# Side-chain substitutions in a minibinder against the glycine cleavage system H protein

The target is the bacterial glycine cleavage system H protein.

Target sequence: MNFPADLKYTKDHEWIRVEGDVAYVGITDYAQGELGEIVYVDITTEGETVAKEEVFGTIEAVKTVSDLFMPVSGEVLEVNAELEDAPELVNEDAYGKGWLIKISLTDASELEELLSAEDYQKLIAK

Starting binder: SNYGESDEERRRKQRKRAEAMGRAAAREFLAEHGDEDLGDEELERRFMRYVDENIDEYVRRLGLPAEAIRDIFRAEFEYVLANQ

Co-folded model of the target and the binder:
């Protein structure tokens, strides 16, 4: 199971990768494995500012619909349009092509509250 | 209510979503039961029993009538069986 060291993680199994003034957000490889085959991703918050820990969308597998929580406060700049026709990218490439949203950060200090790869591994090892 | 999206377009998207759900459900069902010594007819019968037991949930999630969901899920199950 893969936990890229350059990412930050949440207790709700989201990851964030900061690239300059923007960041990409998705769910972890652990989370996609627990959910099973992803059939639908419903994100209607494009263009909105969403606060840390607030819901930005939902992700749907066969037996489960799960809320998606913002890792840090930000404006949702873009939703991954590839997921409309290929939601399985979340299963196949959770940290790459399976990204969910691109955001601008409204409070970069919130990144300090997130889990390192090491701390996230300890969380899910329980 | 989505601006710029016709009722016909919305129904098409609902059907595509139902097809994806039915196919994924079929794959998961077969992964759980594919090692059992059952013929295709019995596997389909059991899959459709699962669908019937969960039909109210699928109607809520997919926004389609129960008969449509049953027909779509059966067709997707048959497709998955044929392409194993």
């Amino acid at each position: 199971m893969n936990f890229p060291a350059d990412l930050k993680y949440t207790k709700d199994h989201e990851w964030i990768r900061v690239e300059g003034d923007v960041a990409y957000v998705g769910i972890t490889d652990y989370a996609q494995g627990e959910l099973g085959e992803i059939v639908y991703v419903d994100i209607t918050t494009e263009g909105e500012t969403v606060a840390k820990e607030e819901v930005f969308g939902t992700i749907e597998a066969v037996k489960t619909v799960s809320d998606l929580f913002m890792p840090v406060s930000g404006e949702v700049l873009e939703v991954n349009a590839e997921l409309e026709d290929a939601p399985e990218l979340v299963n196949e490439d959770a940290y790459g092509k399976g990204w969910l949203i691109k955001i601008s950060l409204t409070d970069a200090s919130e990144l300090e509250e997130l889990l390192s790869a090491e701390d996230y591994q300890k969380l899910i090892a329980k | 209510s989505n601006y710029g999206e016709s009722d016909e377009e919305r129904r098409r998207k609902q059907r595509k979503r139902a097809e994806a759900m039915g196919r994924a459900a079929a794959r998961e069902f077969l992964a759980e039961h594919g090692d059992e010594d059952l013929g295709d007819e019995e596997l389909e019968r059991r899959f459709m029993r699962y669908v019937d037991e969960n039909i109210d949930e699928y109607v809520r999630r997919l926004g389609l009538p129960a008969e449509a969901i049953r027909d779509i899920f059966r067709a997707e199950f048959e497709y998955v069986l044929a392409n194993q």

Every structure and binding outcome here comes from computation, and none has been measured.

## Round 1: R27Y

Under R27Y, the interface with the target is predicted to become much weaker. R27, on the binder's first helix, forms a salt bridge with E37 in a target loop. With tyrosine there, the binder has no reliably modelled position on the target. Tyrosine carries no positive charge, so losing that pairing is the likely cause. The starting design remains the parent sequence.

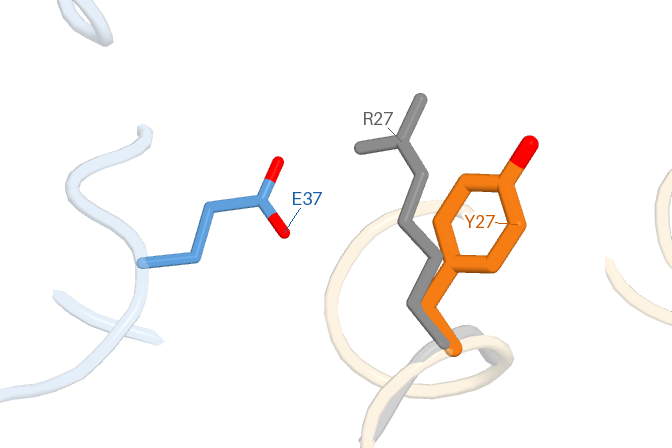
R27Y beside target E37, with the old side chain in gray, the new one in orange and target residues in blue. Each close-up shows one of several predicted models, with close polar atoms joined by dashes; the text goes by what most predictions agree on, which may be fewer bonds.

## Round 2: R17M

The R17M form of the binder is predicted to grip the target far less tightly. R17, also on the first helix, rests against target Y40 and makes a salt bridge with target E60. The methionine variant cannot be placed with any certainty. Methionine keeps a long, flexible chain but lacks a hydrogen-bond donor, which suggests that these strand residues need a polar partner. R17 stays.

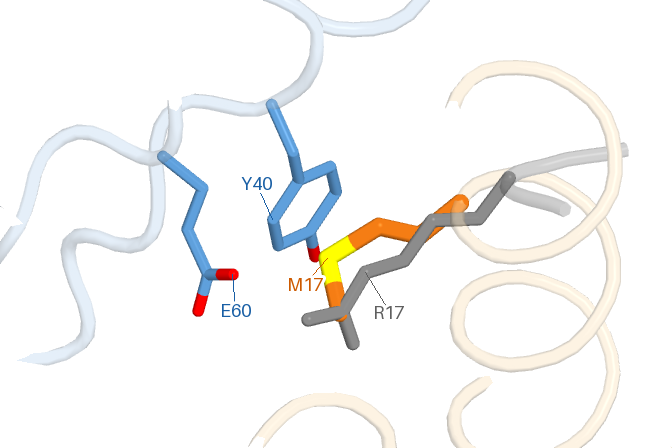
R17M with target Y40 and E60.

## Round 3: A20K

Relative to the parent sequence, A20K strengthens the predicted association with the target. The small alanine on the first helix only grazes target V39. Lysine reaches a helical part of the target, where it hydrogen-bonds to the backbone of D85 and lies against P87. Binder R17 loses its salt bridge with target E60, but the added reach seems to outweigh that. A20K is carried forward in the new parent sequence.

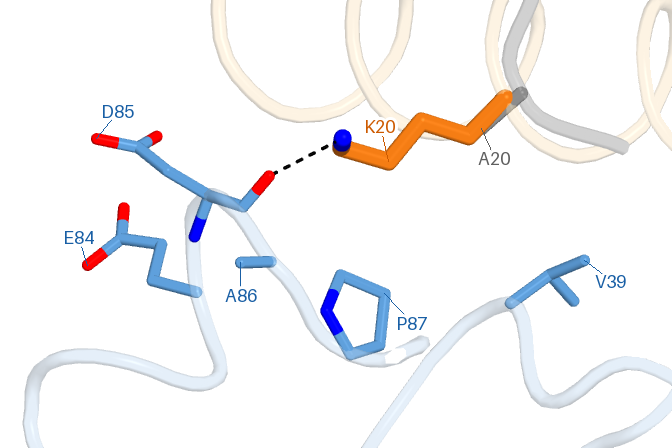
A20K with target V39, E84, D85, A86 and P87.

## Round 4: R61L

The computed ranking places R61L far below the parent sequence. R61, on the binder's second helix, forms a salt bridge with target E60, hydrogen-bonds to the backbone of target A61 and V62, and leans on target V65. Leucine could supply only nonpolar contact, and no dependable binding arrangement emerges with it. The arginine's polar tip probably anchors this helix, and R61 is retained.

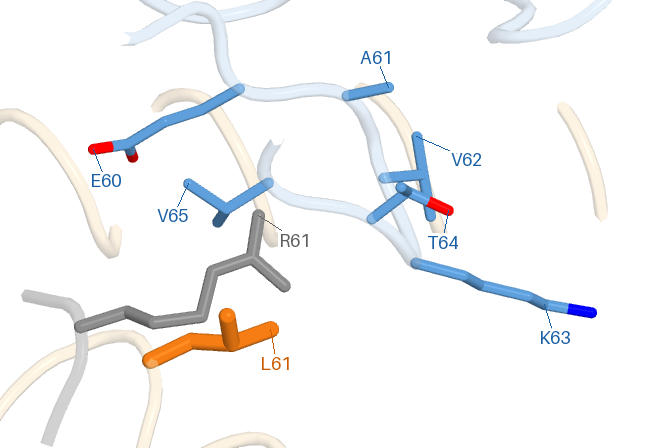
R61L with the target segment from E60 to V65.

## Round 5: K13Y

With K13Y, the interface is expected to weaken. K13, on the first helix, makes only glancing contact with target E84. Tyrosine sits against both E84 and target Y40, and hydrogen-bonds to Y40. Elsewhere, binder R17 regains its salt bridge with target E60, while binder E32 loses one with target K63.

The richer local contacts do not explain the decline. Removing a positive charge near an acidic surface may contribute. The substitution is dropped.

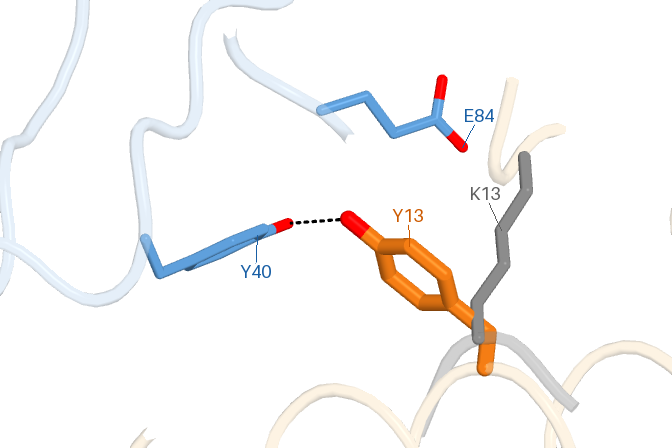
K13Y with target Y40 and E84.

## Round 6: R61W

The R61W binder has a much looser predicted hold on the target. Where arginine engages target E60 and the backbone of A61 and V62, tryptophan leaves the modelled complex uncertain. Its ring is large, rigid and neutral, with a single donor, so bulk apparently cannot replace arginine's charged, multi-donor tip. The parent sequence is unchanged.

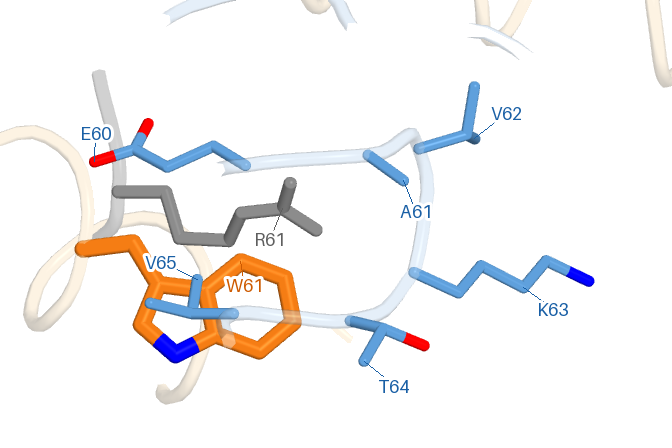
R61W with target residues E60 through V65.

## Round 7: E28D

E28D weakens the modelled association compared with the parent sequence. E28, on the first helix, lies against V62 in a target loop. Aspartate has the same charge but is one methylene shorter, and it only brushes that valine. Binder K13 settles against target E84, yet this does not make up the difference. Side-chain length seems to matter here, and E28 stays.

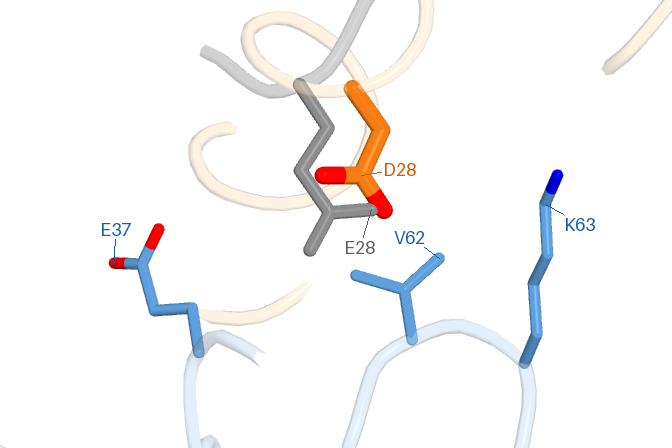
E28D with target E37, V62 and K63.

## Round 8: E57W

The prediction for E57W falls far below that for the parent sequence. E57, on the second helix, hardly meets target K63, whereas tryptophan presses against both K63 and target V65. Binder N54 gains contact and a hydrogen bond with K63, and binder R17 recovers its salt bridge with target E60.

However, binder R61 loses its hydrogen bonds to the backbone of target A61 and V62, and binder E32 loses its pairing with K63. The bulky ring plausibly gains its contacts at the expense of the R61 anchor. It is not kept.

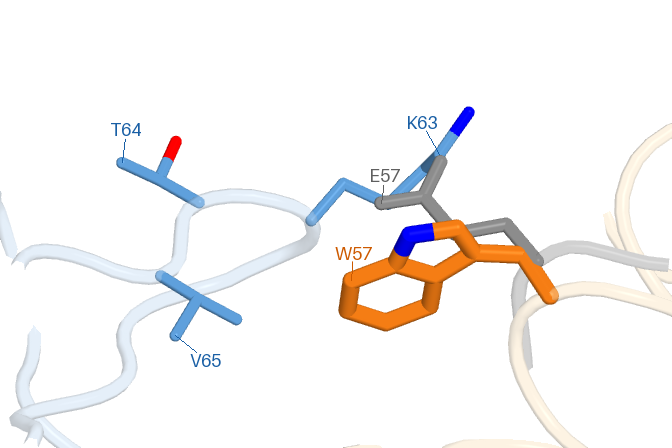
E57W with target K63, T64 and V65.

## Round 9: M21H

Under M21H, the predicted interface becomes neither clearly stronger nor weaker. M21, on the first helix, contacts target V39. Histidine preserves that contact, extends it to target V62 and hydrogen-bonds to the V62 backbone. Binder Y50 also comes to rest on target K63, and binder R61 on target E60, while the salt bridge from binder E32 to K63 disappears. Gains and losses may roughly cancel, and the parent sequence keeps M21.

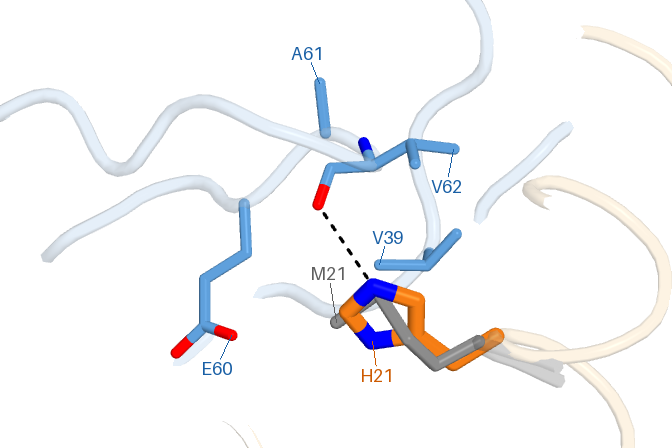
M21H with target V39, E60, A61 and V62.

## Round 10: Y50K

The Y50K form is expected to hold the target less tightly. Y50, on the second helix, skims target V62 and K63, and lysine makes no lasting contact with the target. Binder R17, M21 and R61 all gain interactions with target E60, but binder E32 again loses its salt bridge with K63. A new positive charge near K63 may be unfavorable, or the ring may help support the binder's helices. Y50 stays.

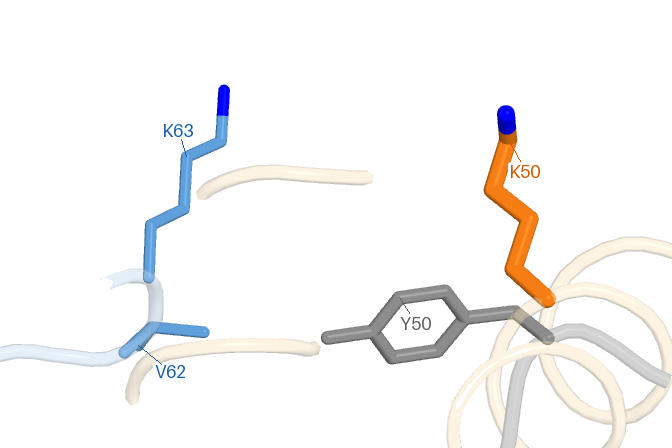
Y50K with target V62 and K63.

## Round 11: R61A

Against the parent sequence, R61A greatly weakens the predicted association. Alanine removes the groups that reach target E60, V65 and the backbone of A61 and V62, and the binder's placement becomes unreliable. Because so small a residue is unlikely to clash, this points to the loss of arginine's own interactions as the problem. The substitution is set aside.

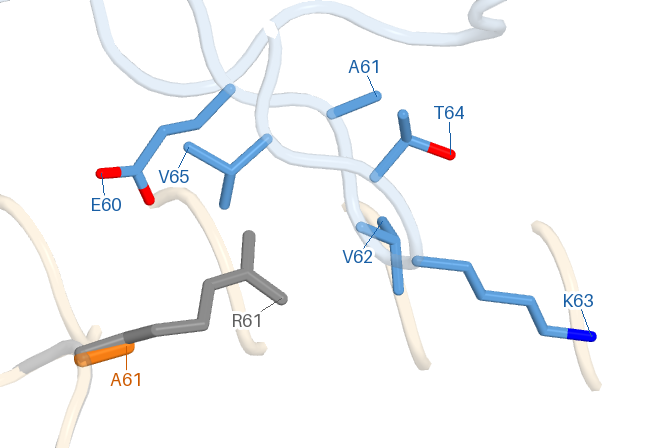
R61A, with the variant laid onto the earlier design's pose, beside target E60 through V65.

## Round 12: Y58K

Y58K ranks below the parent sequence in the calculations. Y58, on the second helix, has only a faint contact with target V62, while lysine donates a hydrogen bond to that residue's backbone. The contacts alone do not account for the outcome. The aromatic ring might help hold the binder in shape, and it is retained.

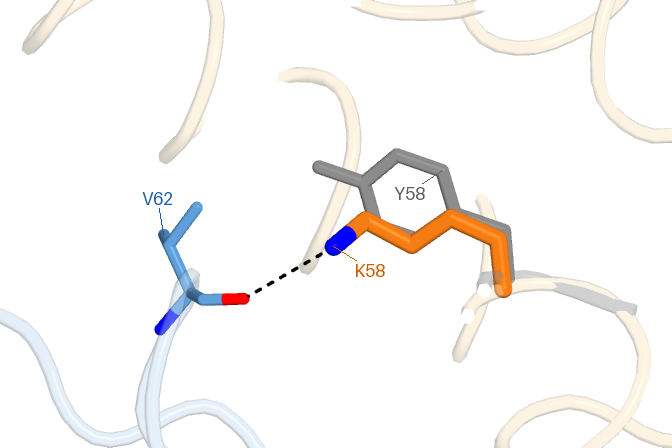
Y58K with target V62.

## Round 13: R61H

R61H is predicted to leave a much weaker interface. As with leucine, tryptophan and alanine, no trustworthy complex is obtained. Histidine can form hydrogen bonds, but it is shorter than arginine and mostly neutral. It probably cannot span target E60 and the backbone of A61 and V62 at once, so polarity alone looks insufficient. R61 remains.

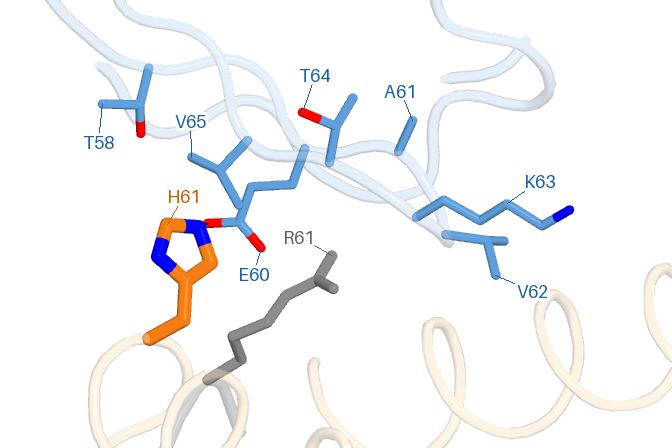
R61H with target T58 and E60 through V65.

## Round 14: E28K

The E28K binder has a weaker computed grip on the target. Lysine keeps the contact that glutamate makes with target V62 and also lies against target K63, but the salt bridge between binder E32 and K63 is lost. Reversing the charge beside K63 likely introduces repulsion. Together with E28D, this suggests that position 28 benefits from both length and negative charge. E28 is kept.

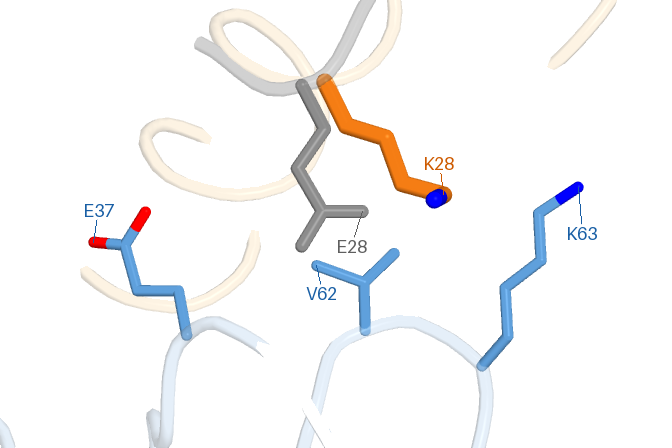
E28K with target E37, V62 and K63.

## Round 15: E32Q

Relative to the parent sequence, E32Q reduces the predicted association. E32, on the first helix, forms a salt bridge with target K63. Glutamine is similar in size but neutral, and it makes only marginal contact with that lysine. Binder K13 gains contact with target E84 without offsetting the loss. The missing charge is the simplest explanation, and the substitution is dropped.

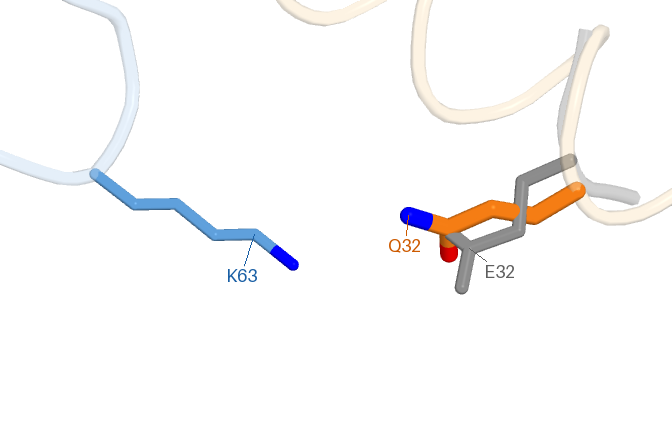
E32Q with target K63.

## Round 16: M21Q

The modelling puts M21Q below the parent sequence. Glutamine keeps methionine's contact with target V39 and adds a hydrogen bond to the backbone of target V62. Histidine makes a bond to that backbone too and comes out level, but it also lies against V62. Perhaps a polar group costs something between these valines unless extra packing repays it. M21 stays.

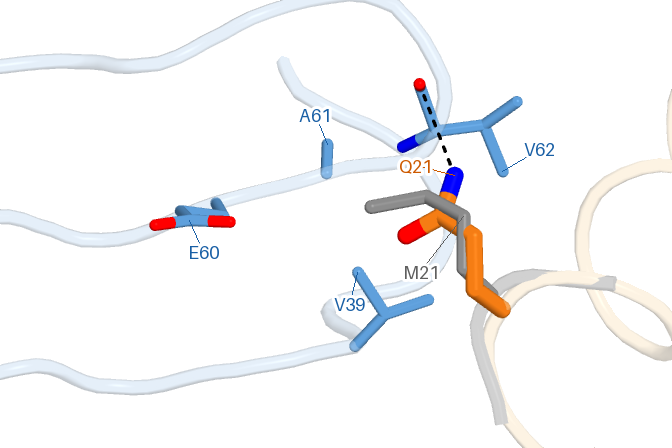
M21Q with target V39, E60, A61 and V62.

## Round 17: R17H

Under R17H, the interface is predicted to become stronger. In the parent sequence, R17 rests against target Y40 and hydrogen-bonds to it, without a salt bridge to target E60. Histidine keeps the Y40 packing and hydrogen-bonds to E60 instead. Binder K13 also gains contact with target E84, and binder K20 with target V39.

A compact polar ring seems to serve both Y40 and E60. That fits the poor showing of methionine, although that substitution was tested before A20K. R17H is carried forward.

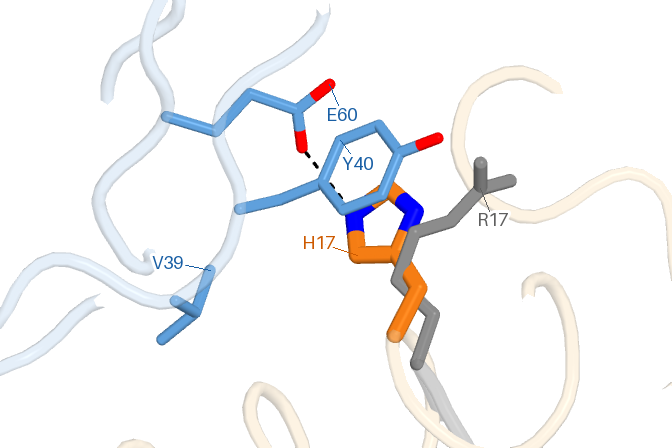
R17H with target V39, Y40 and E60.

## The resulting binder

The best design combines A20K and R17H. It is predicted to bind far better than the starting design, and its interface is modelled with confidence.

Final sequence: SNYGESDEERRRKQRKHAEKMGRAAAREFLAEHGDEDLGDEELERRFMRYVDENIDEYVRRLGLPAEAIRDIFRAEFEYVLANQ

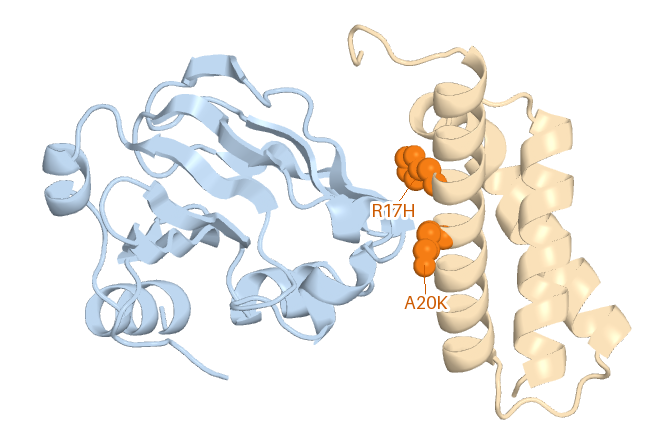
The final complex, with the target in pale blue, the binder in pale orange and the side chains that differ from the start as orange spheres.

## What this target wants from a binder

The predictions favor arginine at binder position 61, pairing with target E60, bonding to the backbone of A61 and V62, and resting on V65. They also favor arginine at binder position 27, opposite target E37, though tyrosine is the only alternative tested.

Binder position 17 does best with a polar ring that meets target Y40 and E60. Position 20 benefits from a long, positive side chain: in the final model, K20 contacts target V39 and P87, bonds to the D85 backbone and forms a salt bridge with E88.

Methionine or histidine suits binder position 21, next to target V39, while binder A24 and A25, both untested, sit against target E37 and V62 respectively. Glutamate is preferred at binder positions 28 and 32, near target V62 and K63, although the E32 salt bridge is absent from the final model.

The predictions argue against replacing R61, putting methionine at 17 or tyrosine at 13, adding a bulky ring at 57, or placing lysine at 28, 50 or 58. Several of those substitutions add contacts and still rank lower, so a new contact needs to be weighed against whatever it displaces.